Replacements in a minibinder against D,D-heptose 1,7-bisphosphate phosphatase

The starting design is an 80-residue minibinder that lays its second and third helices against a loop-rich patch of bacterial D,D-heptose 1,7-bisphosphate phosphatase. Nothing here has been made or tested; structures and binding effects alike are predictions.

Target sequence: MTKALFLDRDGIINVDHGYVCDIEEFEFTKGIFELLQLFTQEGYLLFIVTNQSGIGRGYYSQEAFEVLTEWMINTLHDNGIEIQEVQYCPHAPKEKCYCRKPQTGMIDEILKKYTIDLKHSWMIGDKQSDIDLTRNAHIGSSIAIGDRQFQNYDYSFASIQACTEYLQKNIALLSK

Starting binder sequence: RELSAEEFREIIAAMERVFRNNDLNSRELRALRKNLARVYRAVKRSRRASEREKEALYDRIQQLKKLIREALERKRRAAQ

Folding the sequences together gives this model.
Amino acid sequence: MTKALFLDRDGIINVDHGYVCDIEEFEFTKGIFELLQLFTQEGYLLFIVTNQSGIGRGYYSQEAFEVLTEWMINTLHDNGIEIQEVQYCPHAPKEKCYCRKPQTGMIDEILKKYTIDLKHSWMIGDKQSDIDLTRNAHIGSSIAIGDRQFQNYDYSFASIQACTEYLQKNIALLSK
Amino acid sequence: RELSAEEFREIIAAMERVFRNNDLNSRELRALRKNLARVYRAVKRSRRASEREKEALYDRIQQLKKLIREALERKRRAAQ
Repeated sequence: MTKALFLDRDGIINVDHGYVCDIEEFEFTKGIFELLQLFTQEGYLLFIVTNQSGIGRGYYSQEAFEVLTEWMINTLHDNGIEIQEVQYCPHAPKEKCYCRKPQTGMIDEILKKYTIDLKHSWMIGDKQSDIDLTRNAHIGSSIAIGDRQFQNYDYSFASIQACTEYLQKNIALLSK
Repeated sequence: RELSAEEFREIIAAMERVFRNNDLNSRELRALRKNLARVYRAVKRSRRASEREKEALYDRIQQLKKLIREALERKRRAAQ
């Protein structure tokens, strides 16, 4: 079984400028390349699991999201970072579905295709729903990013940069 | 101090007027988009605006961002 890193997109990979749907507005967070390179070097498979309610709300099309996503994946790849799969929930918050975080549908789809050591896997997110998903899907560790009041997290950092610096100095946490 | 939903509406309305009443260049359009992102984050963190009020503010912000995106595309095509 292989260890995995599950990632939110908005606020984690890119700065949350609000319903980001095109390449020009997509700004990688400071430190994110180094963070993802670190997990890659430690043998983790990387997955993106993201709520994209802008599609269901009509703010942008699924095609626009897919074009942006392909560009993001290629950019990460050019920097030595392989994203194994992107799972997204296109539904508006009021729509009934199984995939919107903190429900486990997106994780469940990944687990149909990959044999993952969830106990030794990580979730990184900036919303309570990411932390709740960690518990609901039995993912071993959560990292909460930002200045919100989070509950039931394992680690918390003010920024991606702070998280990266901490893990670089504490690499043994990733080798367990 | 935290802003009310009405204060956010006034800020967004002022930004809409700036866009509507001026022929903004690409630098100015990007600056306006950046300020909208700041307003978006302030709305998201607000404890004074209800979820219903936040949803209405998000929709106005996204409509103006769409107009800015279209304007930037027109200027990019004109520069080719």

The binder's Ala37, Tyr40 and Gln62 rest against the target's His17, Gly18, Tyr19 and Tyr59. Around them, its arginines and lysines pair with the target's Asp16, Asp22, Glu24 and Glu25, and its Glu55 pairs with the target's Arg57. Each trial alters the template, meaning the best design so far, and is compared with it.

Does Arg45Tyr + Lys65Tyr strengthen or weaken the predicted complex? It weakens it greatly, leaving no reliable pose. Arg45, on helix 2, only grazed the target, whereas Lys65, on helix 3, bonded to the target's Gly18 backbone and Glu25. Losing that charged amine is the likelier cause, though neither replacement is tried alone.

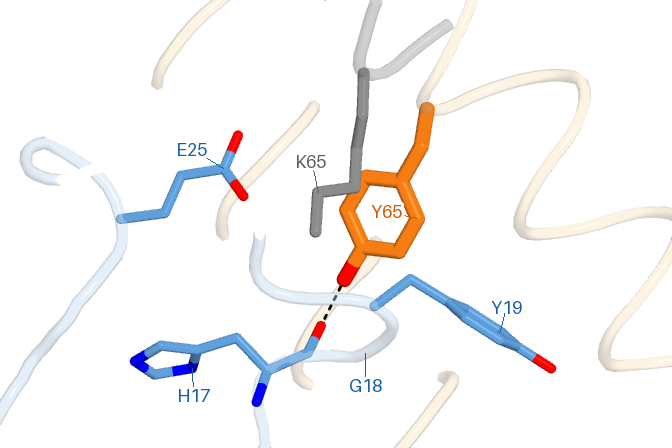
Lys65Tyr beside the target's His17, Gly18, Tyr19 and Glu25, with the old side chain gray, the new one orange and target residues blue. These views use one predicted model apiece and draw its polar contacts as dashes; only those that persist from model to model count as bonds in the text.

Does Gln62His + Leu72Asn impair predicted binding? Yes, it does. On helix 3, histidine keeps glutamine's packing against the target's Tyr19 and Tyr59 and adds a hydrogen bond to its Gly18 backbone, while position 72 stays peripheral. The binder's Arg69 loses its salt bridge to the target's Asp22, but Arg33 gains one. This mixed exchange offers no clear explanation.

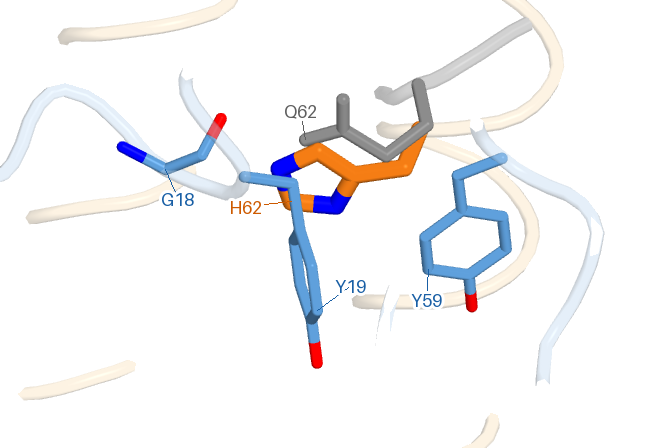
Gln62His with the target's Gly18, Tyr19 and Tyr59.

Is binding expected to survive Leu3Pro? Yes, essentially intact. Position 3 lies in a loop near the binder's N-terminus, where proline has no helix to disrupt, and neither residue holds on to the target. The template is unchanged.

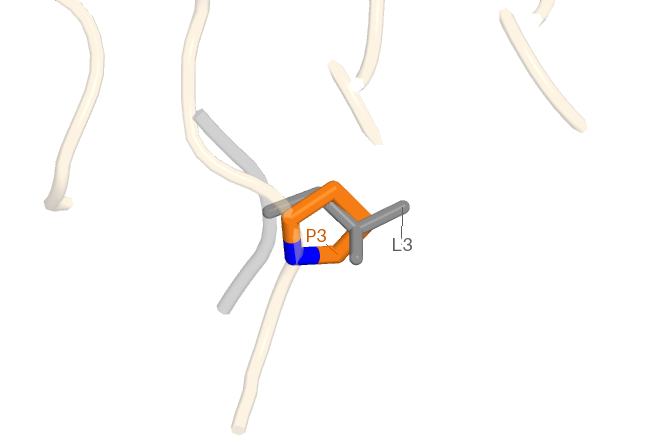
Leu3Pro, with no target residue near enough to draw.

Does Arg30Tyr strengthen or weaken the modelled complex? It weakens it. Arg30, on helix 2, formed a salt bridge with the target's Glu24, which the neutral tyrosine only brushes. The binder's Arg33 also lets go of Glu24, and Arg76 stepping in apparently does not compensate.

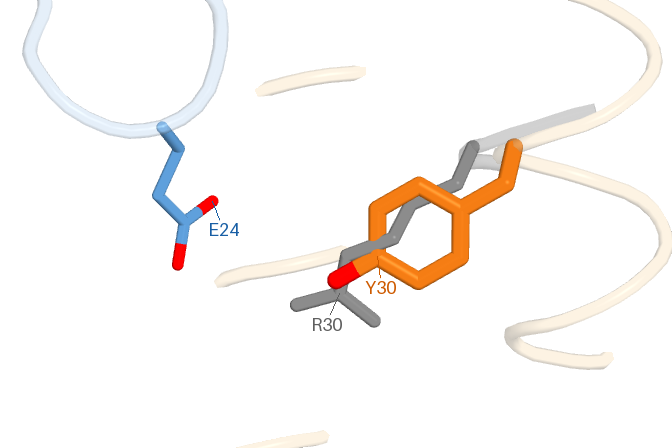
Arg30Tyr beside the target's Glu24.

Does Arg30Gln + Tyr58Leu impair predicted binding? Yes, severely. Glutamine gives up the salt bridge to the target's Glu24, and leucine, on helix 3, loses the light touch Tyr58 had on the target's Tyr19 and Tyr59. The binder's Lys44 also parts from the target's Asp16. Loosening several points at once may explain the size of the drop.

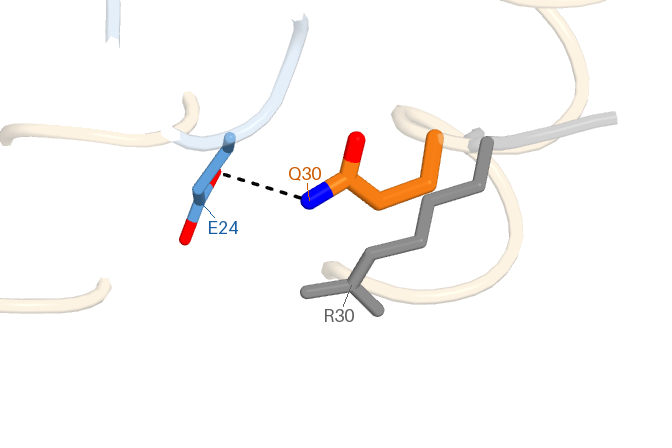
Arg30Gln beside the target's Glu24.

Is predicted binding preserved with Asp59Glu? No, it is reduced. The longer acid on helix 3 hydrogen-bonds to the target's Tyr59, which aspartate only skimmed, but the binder's Arg69 loses its salt bridge to the target's Asp22. Reaching the new partner may slightly unseat the helix.

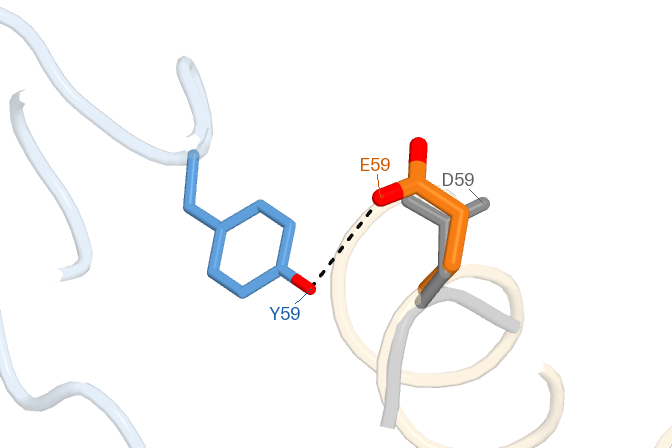
The binder's Asp59Glu beside the target's Tyr59.

Does Arg33Lys + Lys65His strengthen or weaken the computed complex? It weakens it sharply, and no trustworthy pose emerges. Arg33, on helix 2, lay against the target's Glu24 and Glu25, and Lys65 tied Glu25 to the Gly18 backbone. Lysine retains the charge at 33, but histidine is shorter and mostly neutral. A second collapse without Lys65 casts suspicion on that loss without isolating it.

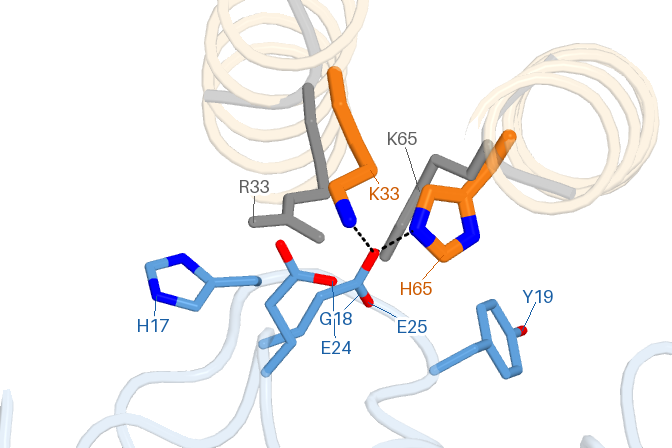
Arg33Lys + Lys65His with the target's His17, Gly18, Tyr19, Glu24 and Glu25.

Does Val18Tyr + Gln62Met impair predicted binding? No, it improves it, and the pair enters the template. Position 18, on helix 1, has no lasting target contact before or after. Methionine packs against the target's Tyr19 and Tyr59 as glutamine did, while the binder's Tyr58 and Asp59 settle onto those rings. A nonpolar residue plausibly suits this aromatic patch, though Tyr18 could contribute indirectly.

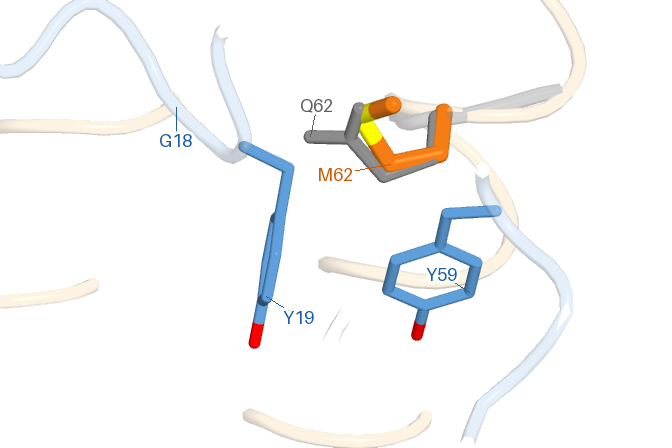
Gln62Met with the target's Gly18, Tyr19 and Tyr59.

Is modelled binding preserved with Tyr40Lys + Lys44Tyr? No, it falls. Tyr40, on helix 2, covered the target's loop from Asp16 to Tyr19, while lysine holds only Gly18 and Glu25. A turn along, Tyr44 packs on that loop but trades Lys44's salt bridge to Asp16 for a hydrogen bond. The binder shifts, and its Arg30 and Ala37 lose their holds, suggesting that the original order of ring and charge fits better.

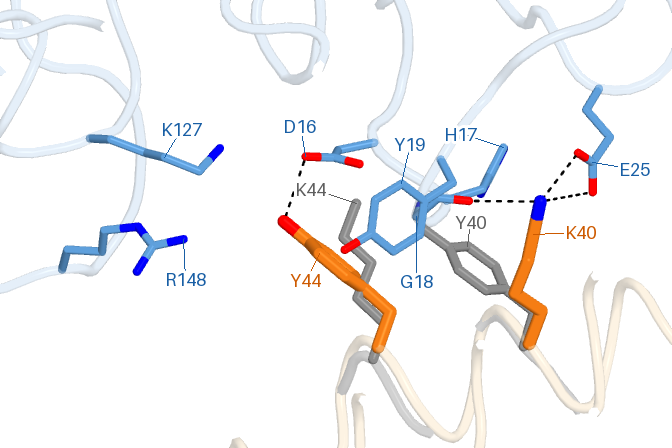
Tyr40Lys + Lys44Tyr near the target's Asp16 to Tyr19, Glu25, Lys127 and Arg148, with the old binder overlaid on the new pose.

Does Ala79Gln strengthen or weaken the predicted complex? It does neither. At the far end of helix 3, neither side chain engages the target, so the template keeps its alanine.

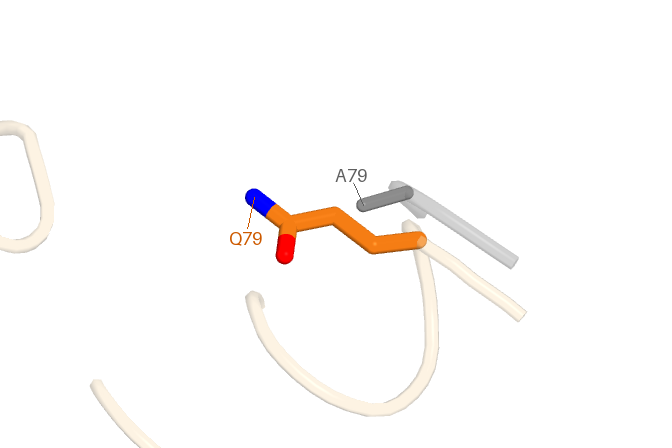
Ala79Gln, with no target residue within drawing range.

Does Arg41Ser + Glu55Asp impair computed binding? No, it improves it, and both replacements carry forward. Serine, on helix 2, gives up arginine's hydrogen bond to the target's His17, while the shorter acid on helix 3 keeps the salt bridge to the target's Arg57. The contacts do not account for the gain, and neither replacement can be credited alone.

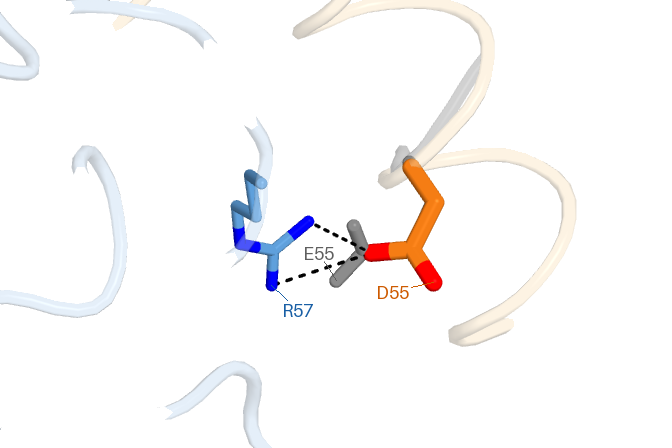
Glu55Asp beside the target's Arg57.

Is predicted binding preserved with Met62Ala? It is preserved and improved, so Ala62 joins the template. Alanine still packs against the target's Tyr19 and Tyr59. The binder's Lys65 now also bonds to the target's His17 backbone, and Arg69 reaches the target's Cys21 and Tyr59 backbone. The small side chain probably lets helix 3 sit closer.

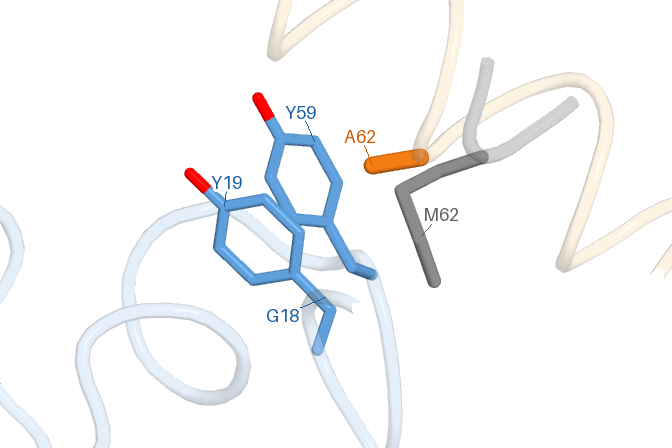
Met62Ala with the target's Gly18, Tyr19 and Tyr59.

Does Arg30Tyr + Ser41Met strengthen or weaken the modelled complex? It weakens it. Tyrosine this time packs on and hydrogen-bonds to the target's Glu24, the binder's Arg76 pairs with that acid, and methionine adds contact with the target's Asp16. These gains seem not to replace Arg30's salt bridge, in keeping with the result for Arg30Tyr alone.

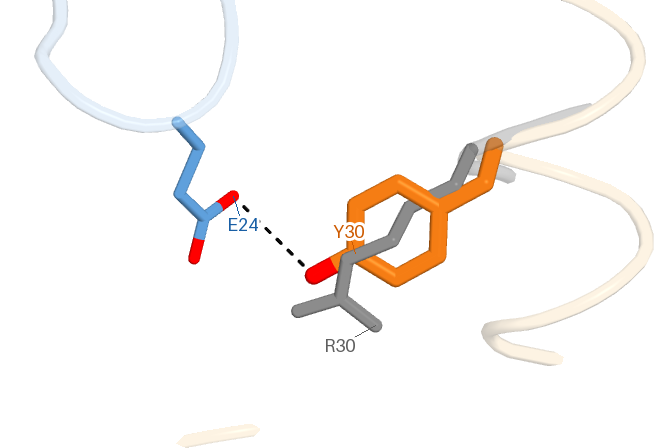
Arg30Tyr next to the target's Glu24.

Does Asn35Glu + Ala62Met impair predicted binding? Yes, it does. Position 35, on helix 2, stays clear of the target. Methionine still meets the target's Tyr19 and Tyr59, but the contacts that the binder's Lys65 and Arg69 gained with Ala62 vanish. This reversal points to bulk at 62 as the likely cause.

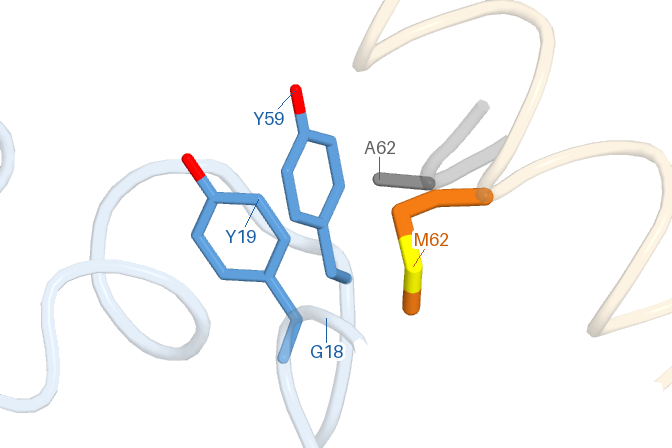
Ala62Met with the target's Gly18, Tyr19 and Tyr59.

Is predicted binding preserved with Arg33Gln + Arg69Leu? Yes, essentially, and the template stands. Gln33 gives up the salt bridge to the target's Glu24 but hydrogen-bonds to its Asp22. Leu69, on helix 3, leaves the target's Cys21 and Tyr59 backbone to pack on Asp22, with which the binder's Arg30 now pairs. The new contacts appear to offset the lost ones.

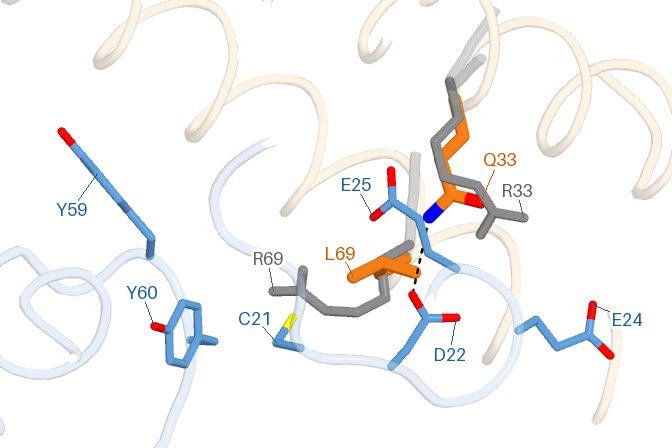
Arg33Gln + Arg69Leu with the target's Cys21, Asp22, Glu24, Glu25, Tyr59 and Tyr60.

The best design overall carries Val18Tyr + Arg41Ser + Glu55Asp + Gln62Ala. It is predicted to bind far better than the starting design, with a confidently modelled interface.

Final binder sequence: RELSAEEFREIIAAMERYFRNNDLNSRELRALRKNLARVYSAVKRSRRASEREKDALYDRIAQLKKLIREALERKRRAAQ

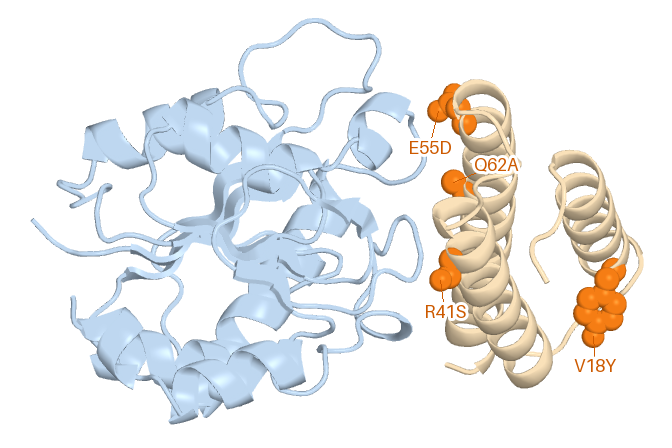
The final complex, with the target pale blue, the binder pale orange and side chains that differ from the start as orange spheres.

What does this target want from a binder? The predictions favor a small nonpolar residue at binder position 62 against the target's Tyr19 and Tyr59, flanked by the binder's Tyr58 and Asp59. They favor an aromatic ring at 40 over the target's Asp16 to Tyr19 loop, and a short acid at 55 facing its Arg57. Positive side chains belong at 30 for the target's Glu24, at 44 for its Asp16 and Asp126, and at 65 for its Glu25 and loop backbone. Much of this rests on paired replacements.

The binder's Arg33 and Arg69 can be exchanged together, and positions 3 and 79 tolerate the changes tried. The predictions argue against a neutral residue at 30, a ring at 65, extra bulk at 62, a longer acid at 59, and swapping the residues at 40 and 44.